Client: What is the target?

Consultant: An acyl carrier protein from Azohydromonas lata, possibly just one domain of it.

Client: The target sequence is MSSAGMQSCGHNEDGVEAGVEEIFREVLMAPALTLEPQMVTGDHERWDSMANVEILLACEARWGIEFRFAEIDAIRSVGDLVRAIRMARSRR

My starting nanobody, numbered sequentially along the chain, is QVQLVESGGGSVQAGGSLRLSCAASGYTDSNNVMAWFRQAPGKGDERVAVILTGRGKTNYADSVKGRFTISQDNAKNTVYLQMNSLKPEDTALYYCASLEPGEFFSFEMNWGQGTQVTVSS

The two are predicted to dock like this:
Amino acid sequence: MSSAGMQSCGHNEDGVEAGVEEIFREVLMAPALTLEPQMVTGDHERWDSMANVEILLACEARWGIEFRFAEIDAIRSVGDLVRAIRMARSRR
Amino acid sequence: QVQLVESGGGSVQAGGSLRLSCAASGYTDSNNVMAWFRQAPGKGDERVAVILTGRGKTNYADSVKGRFTISQDNAKNTVYLQMNSLKPEDTALYYCASLEPGEFFSFEMNWGQGTQVTVSS
């Protein structure tokens, strides 16, 4: 497909989870951190509400995306963040 | 409860410049994330620029990168949006927001009333 190329749907190993982990490690200054999908704000001592803003902005910069307000409101965990990134990337 | 007052809007020819101001008053300790948004007729809200107070980090919508600059005056709790190389598609109601982080990744928003920017071709 001219729009049938593999780039439109091949996200099983799209690097989003690894990229999010890298962002968390940088923002939280925790180079050994291993992210789990159920993790939430406060699970790490440096993971406060300002860190969340930094994380969202870093994600936008990394993947060239813009989160909508409704998408941000739905992010309750790391797993939600990964899903929100994938959704925002599909809209481009 | 923070109060936000925008100013600096107006009409300008394409290619021109404007500088918007957003003065925050009432409560000063929670001004940690400030943003500019815009709403054009028939379109949803677009986040234009964000500044994280105290961390010096900024973020811009792709549509304005290289043309708009967000900045702040720490002494006066005022945030600015310098808009250069304006285009007719920049025509919108511009409003500032104070974003107070909530639970998880959510935010509580305090909004100003907005200031109109009109760019004629």
């Amino acid at each position: 497909m001219s729009s049938a190329g593999m780039q439109s749907c091949g996200h099983n190993e799209d690097g989003v989870e690894a990229g999010v982990e890298e962002i968390f490690r940088e923002v939280l200054m925790a180079p050994a951190l291993t992210l789990e999908p159920q993790m939430v704000t406060g699970d790490h001592e440096r993971w406060d509400s300002m860190a969340n803003v930094e994380i969202l902005l870093a994600c936008e910069a990394r993947w060239g995306i813009e989160f909508r307000f409704a998408e941000i409101d739905a992010i309750r965990s790391v797993g939600d963040l990964v899903r929100a990134i994938r959704m925002a990337r599909s809209r481009r | 409860q923070v109060q936000l007052v925008e100013s600096g809007g107006g009409s300008v020819q394409a290619g021109g410049s404007l500088r918007l101001s957003c003065a925050a008053s009432g409560y000063t300790d929670s001004n940690n994330v400030m943003a500019w948004f815009r709403q054009a007729p028939g379109k949803g809200d677009e986040r234009v620029a964000v500044i994280l107070t105290g961390r010096g980090k900024t973020n811009y919508a792709d549509s304005v990168k290289g043309r708009f600059t967000i900045s702040q005056d720490n002494a006066k709790n005022t945030v600015y949006l310098q808009m250069n190389s304006l285009k007719p598609e920049d025509t919108a109601l511009y409003y500032c927001a104070s974003l107070e982080p909530g639970e998880f990744f959510s935010f509580e928003m305090n909004w100003g009333q907005g200031t109109q920017v009109t760019v004629s071709s």

Where does it sit?

Consultant: On a largely helical face, spanning the target's S49 to E60 and F69 to R76. The structures and outcomes here are all computed, and none has been measured.

Client: Suppose N32D were present in CDR1. Would the nanobody become a poorer binder?

Consultant: No, it is predicted to be about as good as before. Asparagine grazes the target's M50 and aspartate lies closer against it, but methionine offers the charge no partner. The starting design remains our template, the best so far.

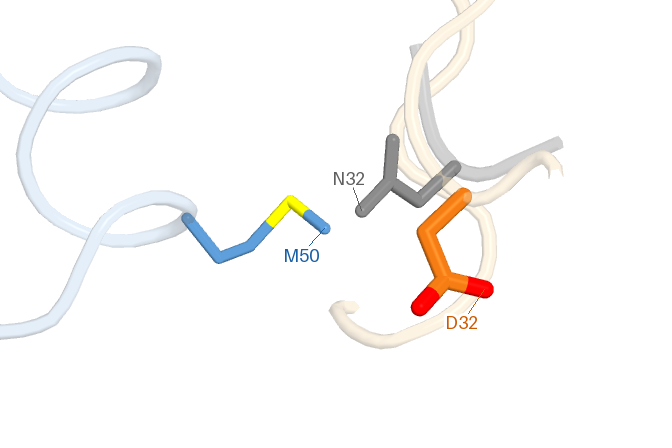
N32D beside the target's M50, with the old side chain gray, the new one orange and target residues blue. Throughout, dashed lines are the polar contacts of just the one model drawn; some don't hold up in repeat predictions, and the text doesn't count them.

Client: Would you expect G102L with F105W, both in CDR3, to help it engage the target?

Consultant: Yes, they should help, and this mutant becomes the template. Like phenylalanine, tryptophan contacts the target's W47, N52, L56 and I75, but it also reaches F24, I55 and L81, although a backbone hydrogen bond to I75 goes. Leucine only brushes the target's S49, as glycine does. Fuller packing of a hydrophobic pocket is plausible, but the mutations aren't separated.

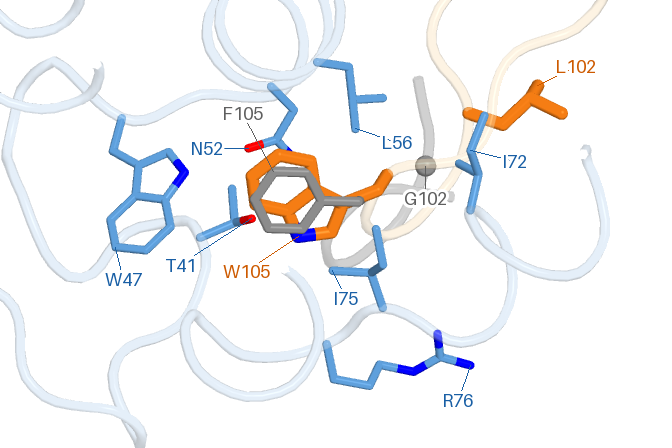
F105W and G102L with the target's W47, N52, L56 and I75.

Client: Does F104G make it a weaker binder?

Consultant: No, predicted binding is essentially unchanged. The ring's contact with the target's R76 disappears, while the hydrogen bond to target N52 survives because it uses the backbone. The ring seems dispensable, but the template stays.

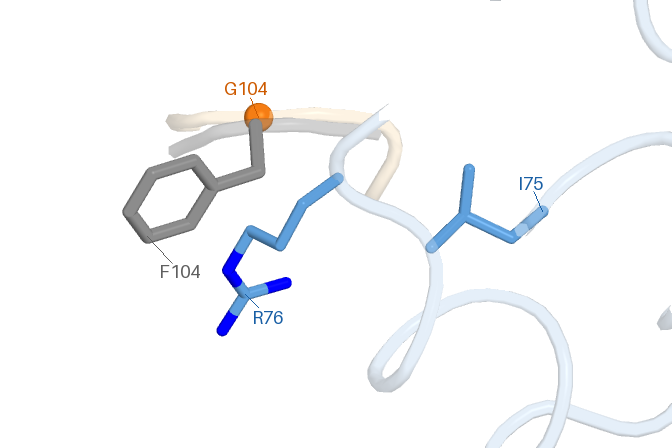
F104G near the target's I75 and R76.

Client: Give me a call on N32L, R55G, K57I and S106G together: keep, cut, or indifferent?

Consultant: Cut; predicted binding worsens. CDR2 loses both salt bridges to the target's E54, though isoleucine lies against E54 and L57. Glycine at 106 gives up a hydrogen bond to target D73, and leucine at 32 finds no lasting contact. The lost polar pairings may be the cost.

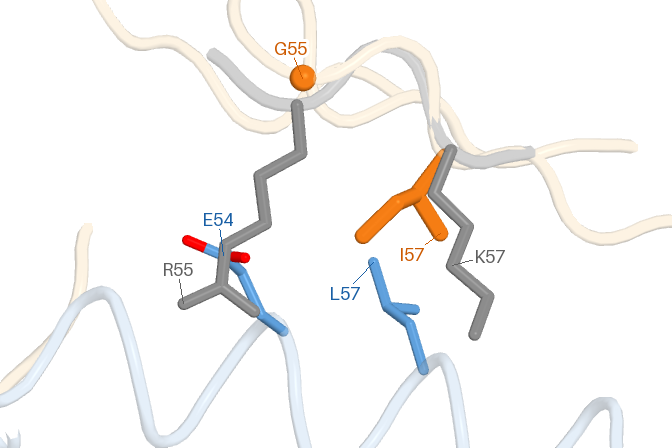
K57I and R55G by the target's E54 and L57, with the old binder laid onto the new pose.

Client: Does V33A weaken the interaction?

Consultant: No, the modelled interaction is essentially unaffected. Valine in CDR1 rests on the target's M50 and V53, which alanine hardly reaches, so that packing seems to contribute little. The template keeps valine.

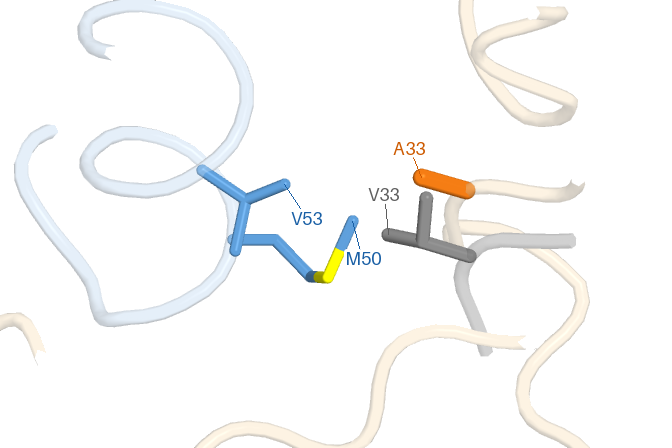
V33A opposite the target's M50 and V53.

Client: Characterise the effect of L52W, K57R, F104L and W105T together.

Consultant: Very unfavourable: predicted binding suffers badly, and no reliable pose emerges. Threonine is probably too small and polar for the pocket W105 fills, and tryptophan may crowd the spot where the binder's L52 meets target E54. Neither can be singled out among four mutations.

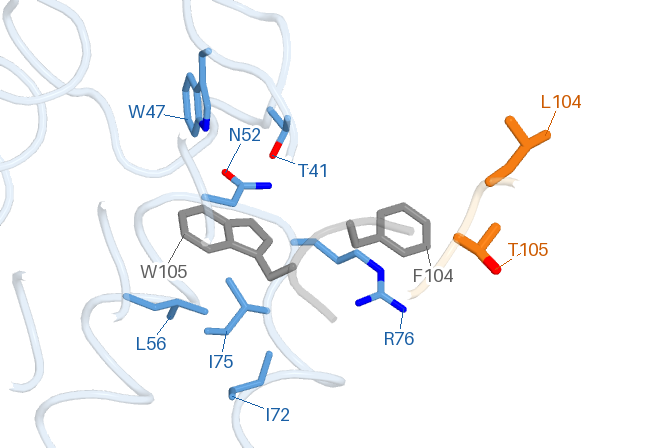
W105T and F104L laid onto the earlier pose, near the target's W47, N52, L56 and I75.

Client: Suppose R55K and W105V were present. Would it become a poorer binder?

Consultant: Yes, a poorer one in the prediction. Lysine preserves the salt bridge to the target's E54, but valine gives up tryptophan's pocket contacts and rests on target T41 instead. The pose shifts, and the binder's F104 loses its hydrogen bond to target N52. The emptied pocket is the likelier cause.

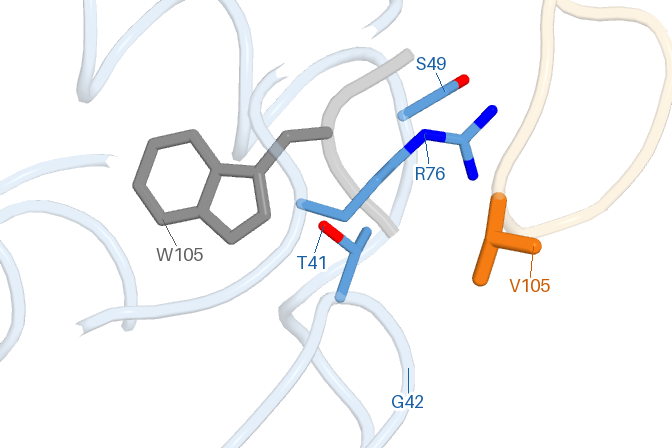
W105V with the target's T41, G42, S49 and R76, the old binder laid onto the new pose.

Client: Would you expect V33G with P101E to help engagement?

Consultant: No, they should hinder it severely, and the mutant has no dependable placement. In the template, V33 covers the target's M50 and V53, and P101 covers S49 and M50. Glycine removes a side chain, while glutamate brings charge to an uncharged patch and may loosen CDR3.

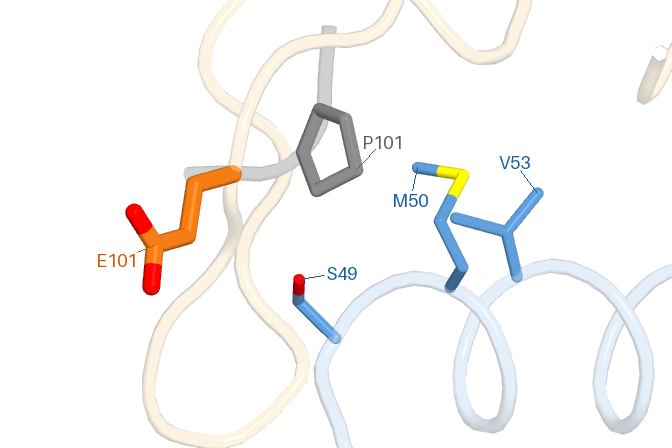
P101E by the target's S49, M50 and V53.

Client: Does M109V make it a weaker binder?

Consultant: No, it is predicted to be a stronger one, and it becomes the template. Both CDR3 side chains lie against the target's F69. CDR2 gains packing on target V53, E54 and L57, while CDR3 loses some on M50 and L81. The binder may settle differently, but the local contact doesn't explain the gain.

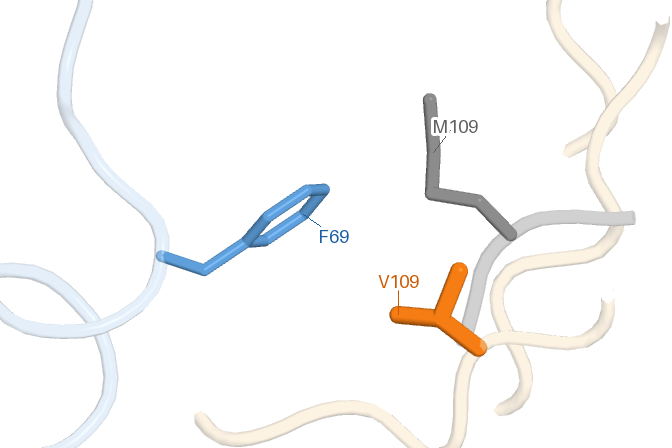
M109V against the target's F69.

Client: Your call on N32F with L99W: keep, cut, or indifferent?

Consultant: Cut; predicted binding worsens sharply. Phenylalanine merely skims the target's M50, like asparagine, and tryptophan meets target F69, like leucine. CDR2 trades a contact with target M50 for contacts with L57. The added bulk may strain the loops, but these contacts don't account for so large a drop.

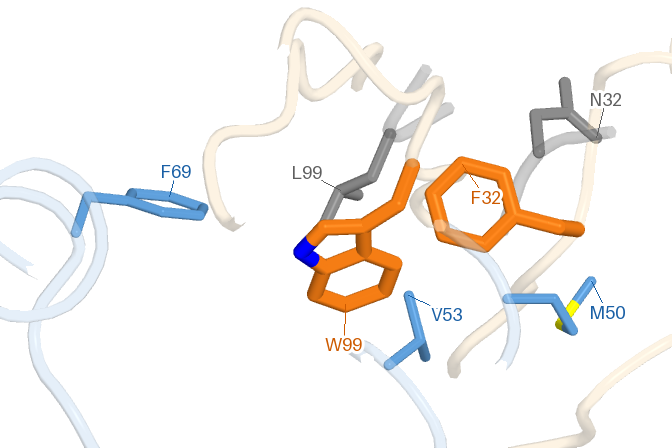
L99W and N32F with the target's M50, V53 and F69.

Client: Do G56D, E103P, F104G and V109K together weaken the interaction?

Consultant: No, the modelled interaction tightens, giving a new template. Positions 56 and 103 have no lasting target contact before or after. Glycine keeps the backbone bond to target N52 while shedding the R76 contact, and lysine still lies on F69, presumably through its hydrocarbon stem. The binder's R47 gains a salt bridge to target E66, and its L52 and P101 reach target L57 and V53, respectively. Proline beside glycine may reshape CDR3, but no one mutation can take the credit.

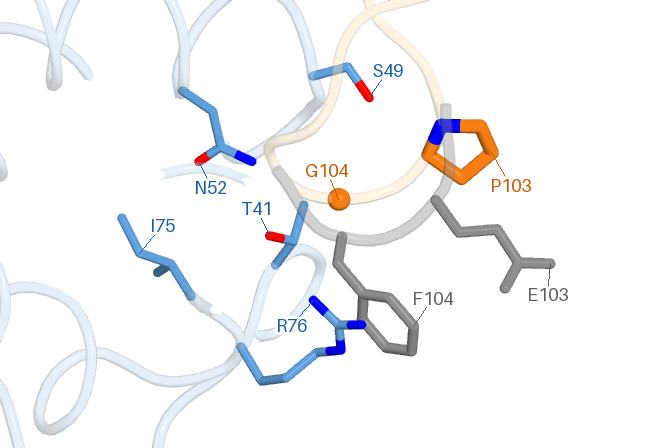
F104G and E103P near the target's S49, N52 and R76.

Client: Characterise the combination of V50A, L52N, P101T and L102M.

Consultant: Strongly unfavourable: predicted binding suffers, with no trustworthy pose. The binder's L52 spans target M50, V53, E54 and L57, and its P101 meets S49 and V53. More polar replacements probably suit that mostly greasy surface poorly. Binder V50 and L102 have little direct contact to lose.

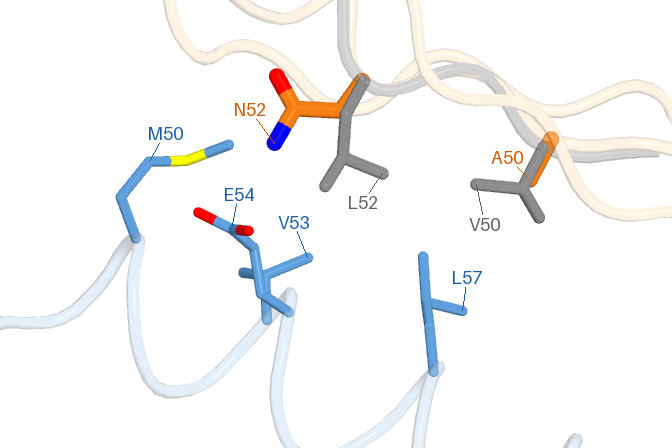
L52N and V50A laid onto the earlier pose, by the target's M50, V53, E54 and L57.

Client: Suppose K57R, N59G, G104R and S106R were present. Would it become a poorer binder?

Consultant: Yes, far poorer by prediction, and its position becomes uncertain. Arginine at 57 could still pair with target E54, and the binder's N59 only grazes target L57. I suspect the two CDR3 arginines more: they flank W105, replacing small residues that hydrogen-bond to target N52 and D73, and they bring positive charge near target R76.

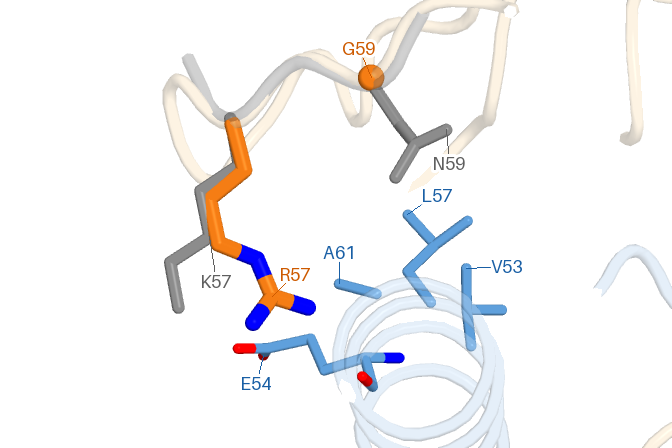
K57R and N59G laid onto the earlier pose, by the target's V53, E54, L57 and A61.

Client: Would you expect N31D to help engagement?

Consultant: No, predicted engagement seems unaffected. Aspartate touches the target's M50, where asparagine has no lasting contact, while the salt bridge from binder R47 to target E66 drops out. The template stands.

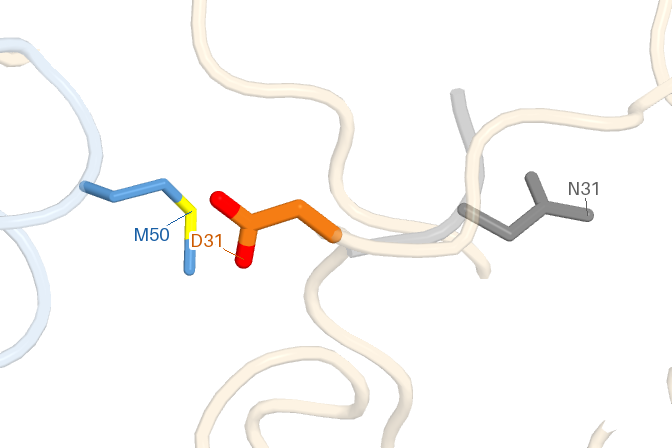
N31D near the target's M50, with the old binder laid onto the new pose.

Client: Does P103M with F107G make it a weaker binder?

Consultant: Yes, much weaker in the prediction, with no credible pose. The binder's F107 nestles among target V53, L56, F69 and I72, so glycine would probably leave a hydrophobic cavity. P103 has no lasting target contact, though replacing it could also alter the loop.

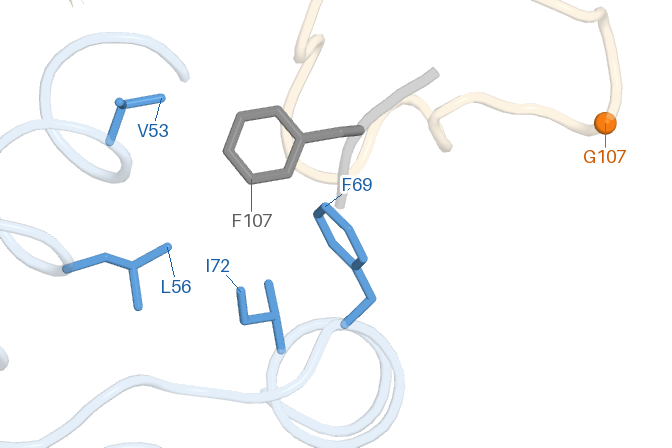
F107G laid onto the earlier pose, among the target's V53, L56, F69 and I72.

Client: Keep, cut, or indifferent on K57I, E100R, G104D and W105F together?

Consultant: Indifferent; predicted binding is flat, so the template stays. Aspartate keeps the backbone bond to target N52 and adds a salt bridge to R76. Phenylalanine occupies the pocket, meeting target W47 but missing F24, I55 and L81. Isoleucine swaps a salt bridge with target E54 for packing, position 100 stays out of contact, and links to target E66 and D73 go. Gains and losses may cancel.

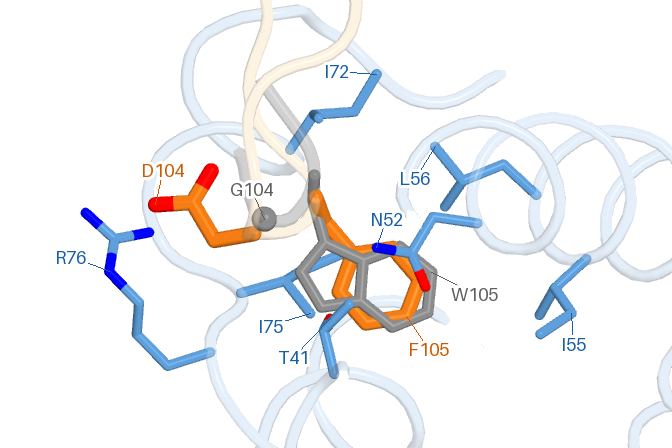
W105F and G104D with the target's N52, I55, L56, I75 and R76.

Client: Does P101Q with P103H weaken the interaction?

Consultant: Yes, the modelled interaction weakens greatly. Glutamine loses proline's contacts with target S49 and V53, and histidine, newly within reach, only brushes S49. The binder's L99 also leaves target F69, and links to D73 and E66 vanish. Removing two prolines may let CDR3 lose its shape.

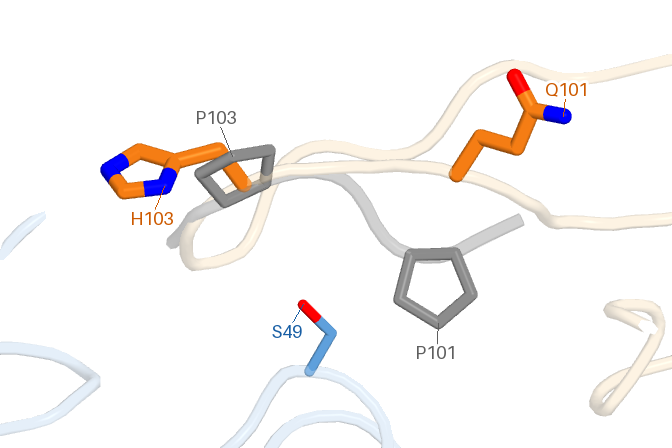
P101Q and P103H near the target's S49, with the old binder laid onto the new pose.

Client: Characterise the effect of G54A.

Consultant: Neutral: predicted binding is about the same. Neither residue at this CDR2 position makes lasting contact with the target. Binder V50 gains packing on target L57 and binder R47 loses its bridge to E66, and the template is retained.

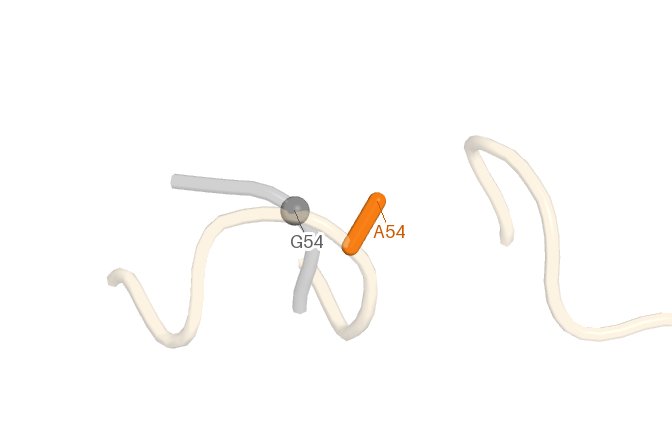
G54A, with no target residue close enough to be drawn.

Client: Which design is best overall?

Consultant: The one carrying G56D, G102L, E103P, F104G, F105W and M109K, predicted to bind far better than the start, with a confidently modelled interface: QVQLVESGGGSVQAGGSLRLSCAASGYTDSNNVMAWFRQAPGKGDERVAVILTGRDKTNYADSVKGRFTISQDNAKNTVYLQMNSLKPEDTALYYCASLEPLPGWSFEKNWGQGTQVTVSS

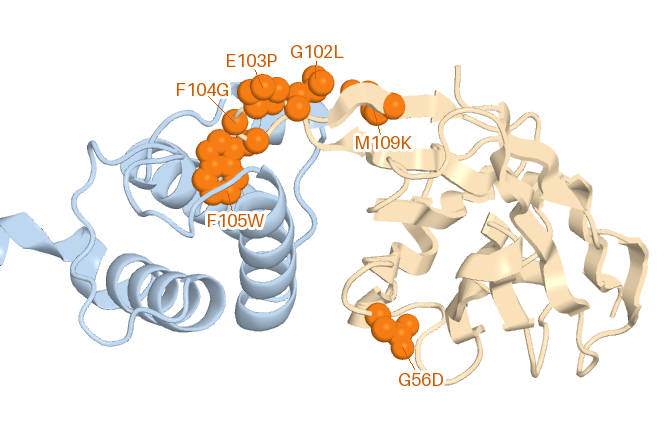
The final complex, with the target pale blue, the binder pale orange and side chains that differ from the start as orange spheres.

Client: So what does this target want from a binder?

Consultant: The predictions favor two aromatic anchors in CDR3. Position 105 wants a ring, tryptophan reaching furthest, in the pocket lined by target F24, I55, L56, I75 and L81. Position 107 wants phenylalanine against target V53, L56, F69 and I72. Around them, the best design has proline at 101 and 103, a backbone hydrogen bond from 104 to target N52, and serine at 106 for target D73. In CDR2, the predictions favor leucine at 52 on the helix face and positive charge at 55 or 57 for target E54. Target F69 is covered by the binder's F37, L99, K109 and W111.

Binder positions 31, 33 and 54 tolerate the small changes tried. Avoid small side chains at 105 or 107, polar replacements for P101 or L52, loss of both E54 salt bridges, and extra bulk at 99 or 106. Those warnings are inferences, since each comes from mutants carrying several changes.